Side-chain substitutions in a nanobody against a DUF5666 protein

The target was a DUF5666 domain-containing protein from Flavilitoribacter nigricans, or possibly one domain of it: MSMTRLLAALGLFMLTLNACSAPEKAPDHFIKGTVEGIQNGKDGYTAKIKTEDNETYFVTVSTANLSDPTQYKAVEIGSVIEVQGDEWTMGEDKQITVRQMK

The starting nanobody was: QVQLVESGGGLVQAGGSLRLSCAASGYSIDDANMGWFRQAPGKEREGVAAMLAGGSFILYADSVKGRFTISRDKGKNTVYLQMDSLKPEDTATYYCAAQERRSTRSSWRHWGQGTQVTVSS

Residues are numbered sequentially along each chain, without antibody numbering. The site comprised target strands carrying Thr60, Asp86, Trp88, Met90 and Arg99, and loops spanning Gly41 to Gly44 and Ser62 to Ser67. The nanobody met it with all three CDR loops and part of its framework. All structures and binding outcomes described here were estimated by computation, and none was measured. Each design was made from, and compared with, the best one so far, called the reference.

The first design combined Arg101→Leu and Ser106→Arg in CDR3 and came out ahead in the prediction, becoming the reference. Before and after, position 101 only grazed target Ala64, Asn65 and Arg99, and position 106 only grazed target Asp86. Removing a positive charge near that arginine, or adding one near the aspartate, may have helped, but the contacts did not explain the gain.

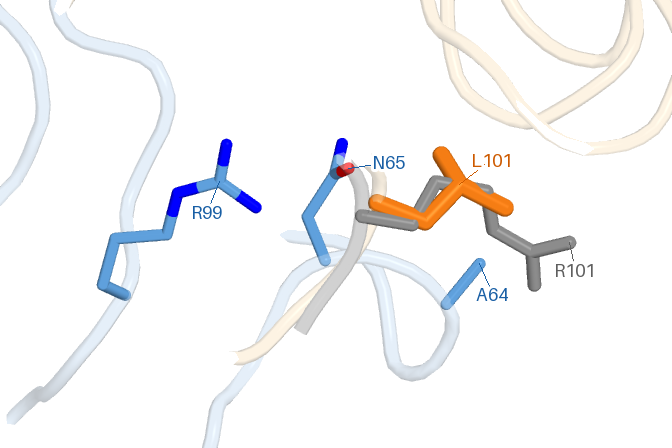
Arg101→Leu near target Ala64, Asn65 and Arg99, with the old side chain gray, the new one orange and target residues blue. Only one of the repeated predictions is pictured each time, with dashes for its possible hydrogen bonds; some don't hold up in repeat predictions, and the text doesn't count them.

Asn33→Tyr in CDR1 with Leu59→Lys in CDR2 fell far behind in the prediction. Asn33 had hydrogen-bonded to target Asn65, and Leu59 had rested against target Trp88 and Met90. No reliable pose emerged, so neither the added bulk nor the added charge could be singled out.

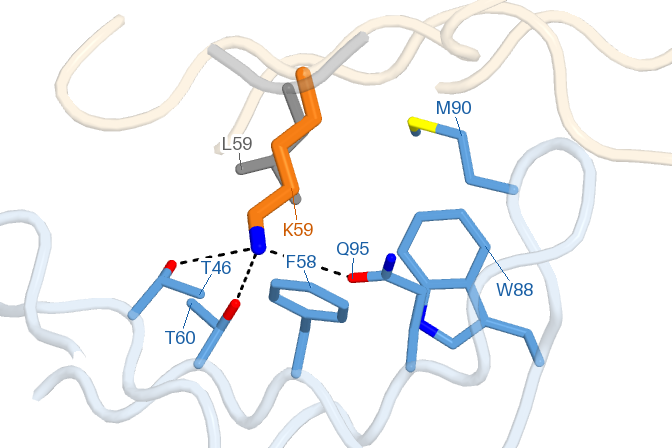
Leu59→Lys with target Thr60, Trp88 and Met90.

Leu101→Ile with Arg105→Tyr, both in CDR3, came out behind. Ile101 packed against target Ala64, and Arg106 gained contact with target Glu24, while Tyr105 only brushed the surface. The added packing brought no predicted benefit.

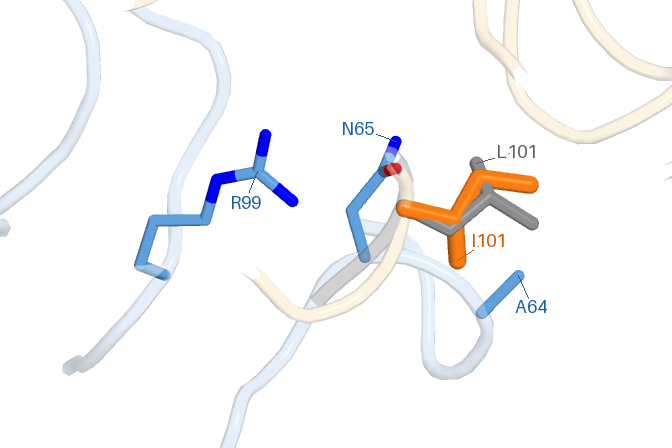
Leu101→Ile near target Ala64, Asn65 and Arg99, with the old binder laid onto the new pose.

Arg102→Thr, made alone in CDR3, also trailed the reference. The arginine had hydrogen-bonded to the backbone of target Thr63 and Leu66, whereas threonine made only glancing contact with target Ala64 and Arg99. A long hydrogen-bond donor was probably needed to reach the backbone of this loop.

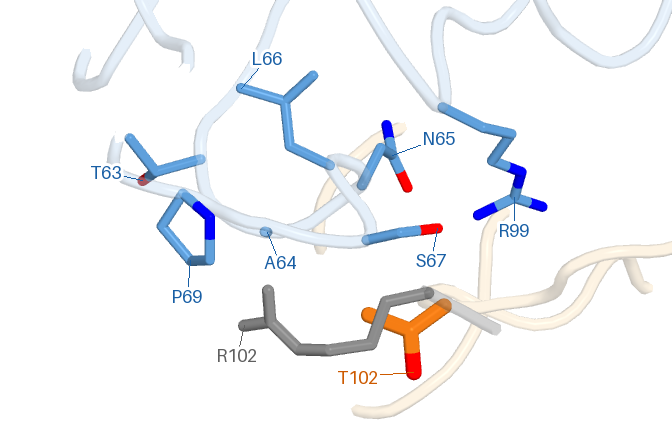
Arg102→Thr with target Thr63, Ala64, Leu66 and Arg99.

With Leu59→Gln, the design came out behind. Glutamine formed hydrogen bonds to target Thr46 and Thr60 but gave up the leucine's packing against target Trp88 and Met90. Exposed polar groups can bond just as well to water, so the new bonds probably did not repay the loss of hydrophobic contact.

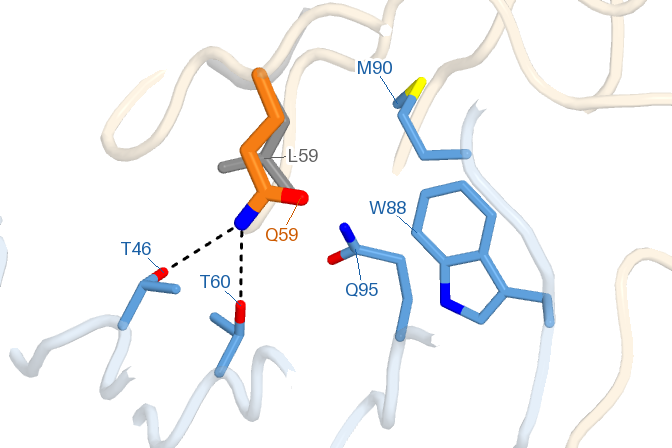
Leu59→Gln with target Thr46, Thr60, Trp88 and Met90.

Ser56→Thr in CDR2, together with Leu101→Ile, finished behind in the prediction. Thr56 lay against target Lys42 and Asp43 without the serine's hydrogen bond to Asp43, and Ile101 again met target Ala64. Both designs containing Ile101 had lost ground, which cast suspicion on its branched shape without proving it responsible.

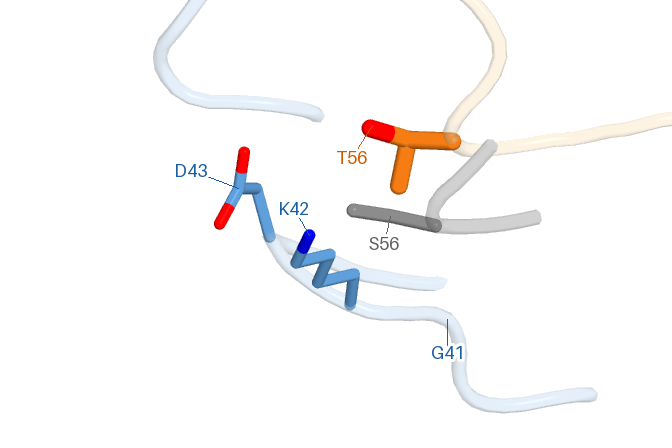
Ser56→Thr beside target Gly41, Lys42 and Asp43.

Ser56→Gly with Ser107→Thr in CDR3 came out about level, and the reference was kept. Gly56 replaced the hydrogen bond to target Asp43 with a backbone-to-backbone bond to target Lys42. Position 107 remained in only light contact near target Asp86. The hydroxyl of Ser56 thus appeared dispensable.

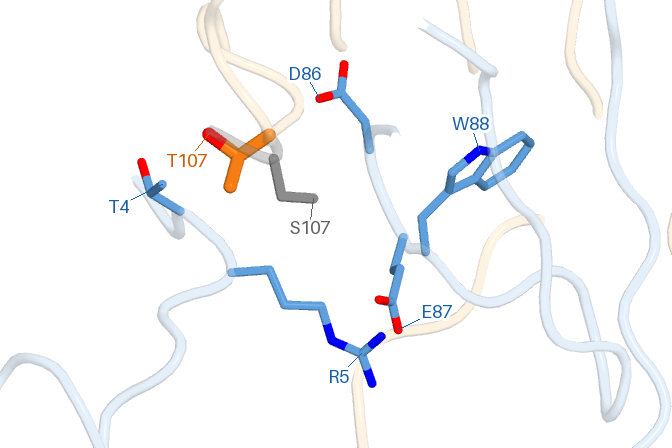
Ser107→Thr near target Asp86, Glu87 and Trp88.

The prediction put Phe57→Lys in CDR2 with Arg105→Gln far behind. Phe57 had covered a patch including target Gly41, Gly44, Tyr45 and Thr60, while Arg105 had scarcely reached target Asp86. The variant had no dependable pose. Replacing the well-packed ring with a charged chain was the likelier cause, although it was not isolated.

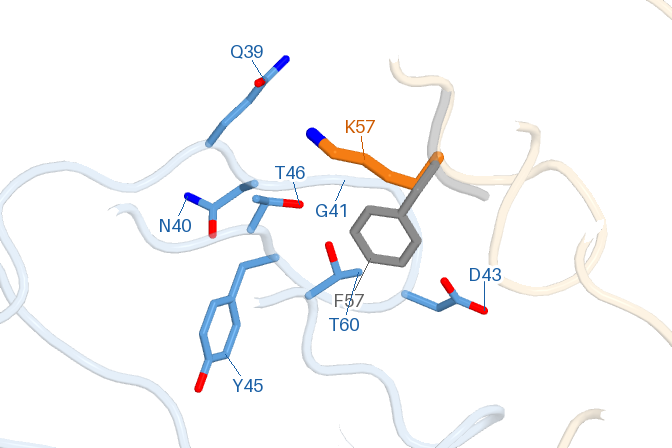
Phe57→Lys with target Gly41, Asp43, Tyr45 and Thr60.

Phe57→Ile alone came out ahead and became the reference. Isoleucine covered less of the patch but still packed against target Gly44, Tyr45 and Thr60. Its neighbor Ser56 gained a backbone bond to target Lys42, and Leu59 exchanged contact with target Trp88 for Thr46. A smaller side chain that remained hydrophobic may have let CDR2 settle more closely.

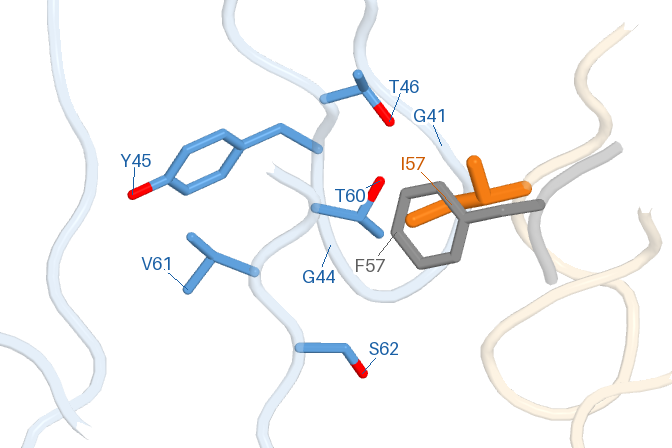
Phe57→Ile with target Gly44, Tyr45 and Thr60.

Ser56→Arg with Arg102→Gly came out behind. Arg56 added a salt bridge to target Asp43, while Ile57 lost contact with target Tyr45. Gly102 made a backbone bond to target Ala64 but lacked the arginine's bonds to target Thr63 and Leu66. Given the earlier result with threonine, losing Arg102 was the more plausible cause.

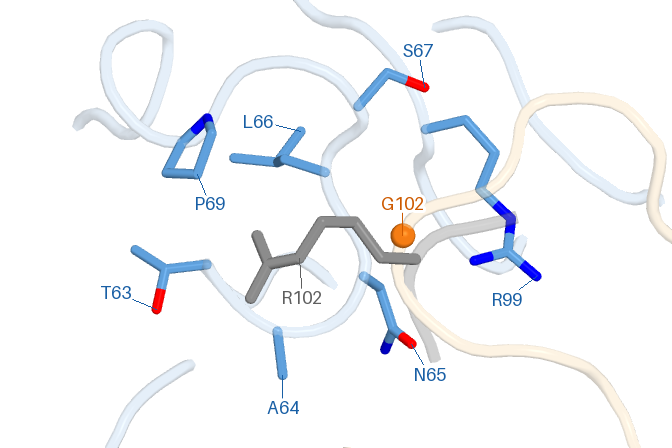
Arg102→Gly with target Thr63, Ala64 and Leu66.

Asn33→Ser with Trp108→Phe in CDR3 landed far behind in the prediction. Both substitutions shrank a contacting side chain: Asn33 had bonded to target Asn65, and Trp108 had packed against target Trp88. No trustworthy pose was found, leaving their separate effects unknown.

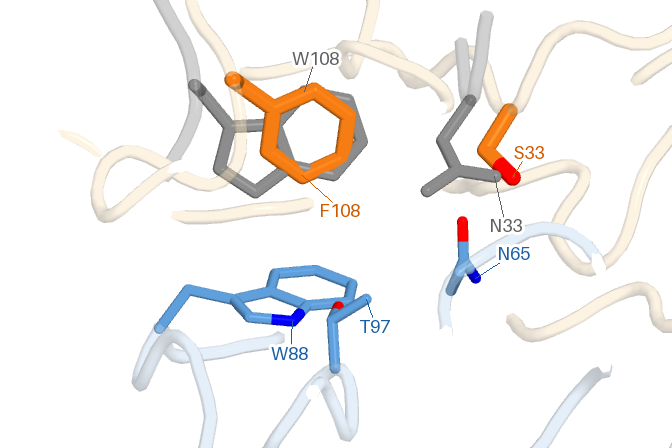
Trp108→Phe and Asn33→Ser with target Asn65, Trp88 and Thr97.

Ile57→Ser with Ser103→Ala in CDR3 came out far behind. Ser57 gave up the isoleucine's packing and only skimmed target Thr46 and Thr60, while position 103 lost a backbone hydrogen bond to target Arg99. Either loss could have mattered, though the result fitted a need for hydrophobic bulk at position 57.

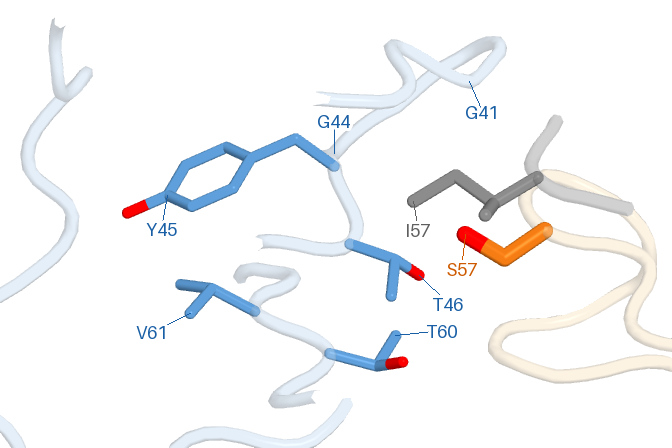
Ile57→Ser with target Gly44, Tyr45, Thr46 and Thr60.

Asn33→Lys with Ser107→Asn also finished far behind. Lys33 left target Asn65 for a salt bridge with target Asp86, against which Asn107 no longer packed as the serine had in the current reference. The nanobody's Gln99 also lost its hold on target Thr97. The new charge pair evidently did not make up for these disruptions.

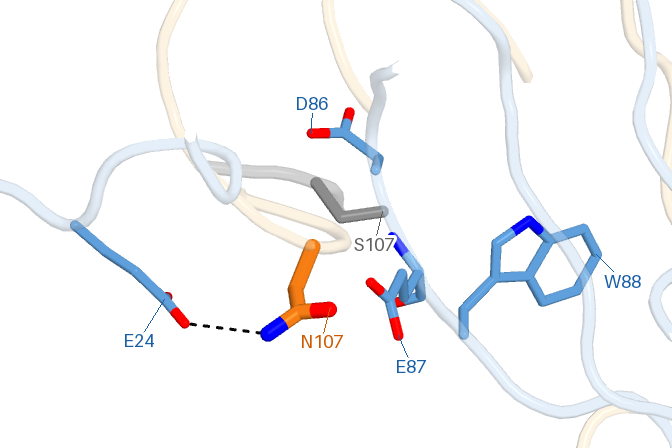
Ser107→Asn near target Asp86, Glu87 and Trp88.

Arg105→Tyr with Ser107→Gly came out ahead in the prediction and became the reference. Tyr105 made no stable target contact in this model, but Gly107 replaced the serine's packing on target Asp86 with a backbone hydrogen bond. Glycine's flexibility may have allowed that approach, although the credit belonged to the pair.

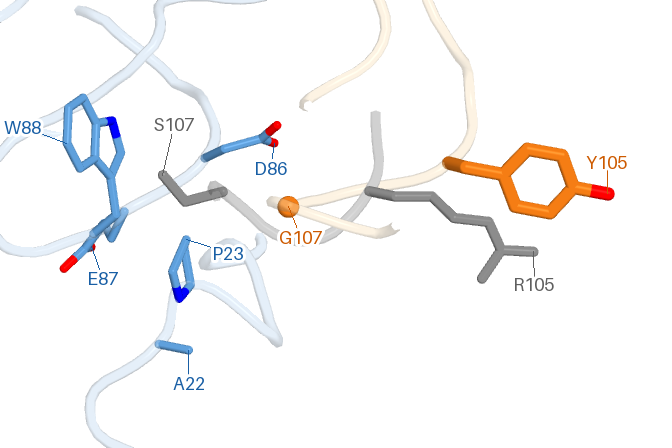
Arg105→Tyr and Ser107→Gly near target Ala22, Pro23, Asp86 and Trp88.

Glu100→Gly with Leu101→Pro in CDR3 made little difference to the prediction and was not kept. Gly100 preserved the backbone bond to target Arg99, which needed no glutamate side chain. Pro101 loosened the contact that Leu101 by then made with target Ala64, and the nanobody's Gln99 lost its bond to target Asp86, with no evident net cost.

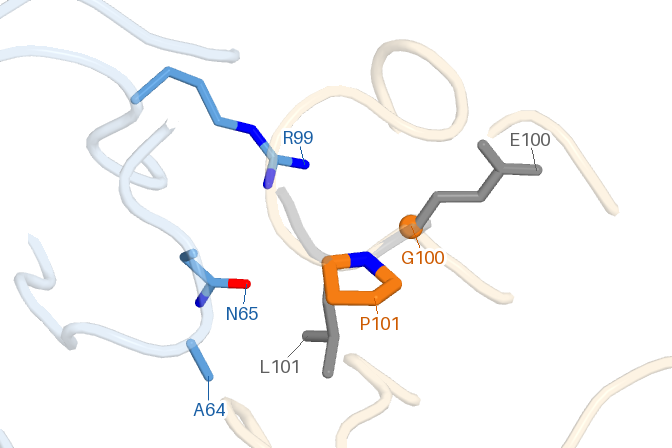
Leu101→Pro and Glu100→Gly near target Ala64, Asn65 and Arg99.

Asn33→Ala with Leu59→Glu came out behind. Alanine could not keep the hydrogen bond to target Asn65, and glutamate only brushed target Thr46 and Met90, where leucine had packed. Ser56 also lost its backbone bond to target Lys42. The result agreed with a preference for a nonpolar residue at position 59, but did not isolate it.

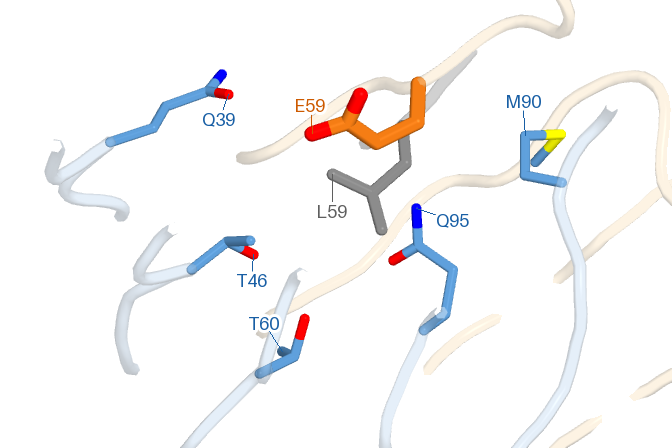
Leu59→Glu with target Gln39, Thr46 and Met90.

Asn33→Asp with Ala53→Gly in CDR2 moved ahead in the prediction and became the reference. Aspartate, similar in shape to asparagine, kept the hydrogen bond to target Asn65. Gly53 added a backbone bond to that residue, which alanine had only grazed. Leu101 gained backbone bonds to target Asn65 and Arg99, and Leu52 reached target Trp88, although Gln99 lost its bond to target Asp86. Together, the substitutions seemed to fit the nanobody more closely around the target's asparagine.

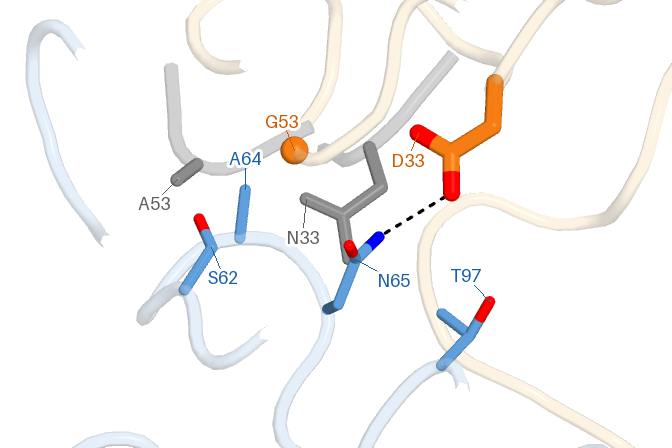
Ala53→Gly and Asn33→Asp with target Ser62, Ala64 and Asn65.

Ser56→Arg, this time alone, came out about even and was not kept. Arginine retained the backbone bond to target Lys42 and again formed a salt bridge with target Asp43. Water may have competed for these charges, leaving little to gain. The result further implicated Arg102→Gly in the earlier pairing, although the reference had since changed.

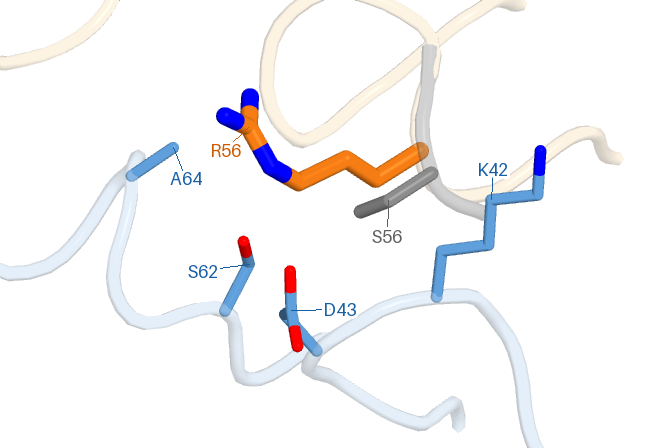
Ser56→Arg with target Lys42, Asp43 and Ala64.

The best design overall carried Asn33→Asp, Ala53→Gly, Phe57→Ile, Arg101→Leu, Arg105→Tyr, Ser106→Arg and Ser107→Gly. It came out far ahead of the starting nanobody in the prediction, with a confidently modelled interface in which Tyr105 now packed against target Ala26, Pro27, Gly85 and Arg99, and Arg106 against target Ala22 and Pro23.

Its sequence was: QVQLVESGGGLVQAGGSLRLSCAASGYSIDDADMGWFRQAPGKEREGVAAMLGGGSIILYADSVKGRFTISRDKGKNTVYLQMDSLKPEDTATYYCAAQELRSTYRGWRHWGQGTQVTVSS

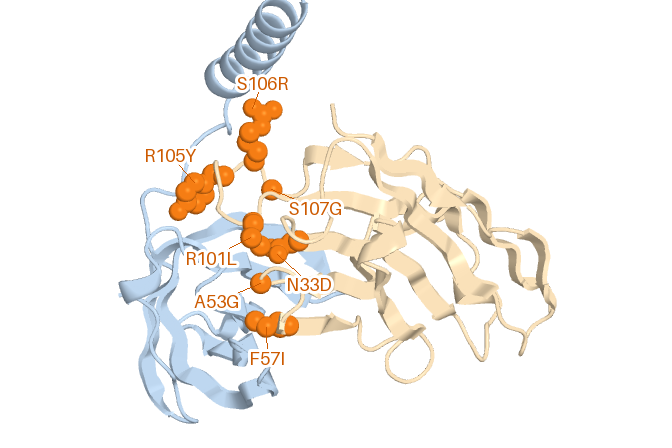
The final complex, with the target pale blue, the nanobody pale orange and side chains that differ from the start as orange spheres.

Against this target, the predictions favored hydrophobic side chains in CDR2: isoleucine over phenylalanine at position 57, facing target Gly44, Tyr45 and Thr60, and leucine at 59, facing target Met90. They also favored Arg102 for reaching the target backbone at Thr63 and Leu66. With support only from paired substitutions, they favored aspartate or asparagine at 33 for bonding to target Asn65, and glycine at 53 and 107, where the backbone bonded to target Asn65 and Asp86. Nanobody Phe37, Leu52 and Trp108 covered target Trp88, and framework Gly47 bonded to the backbone of target Thr89 and Gly91, though none was tested alone. Positions 56 and 100 appeared more tolerant. The predictions argued against polar or charged residues at 57 and 59, shortening Arg102, isoleucine at 101, and trading established contacts for a new salt bridge.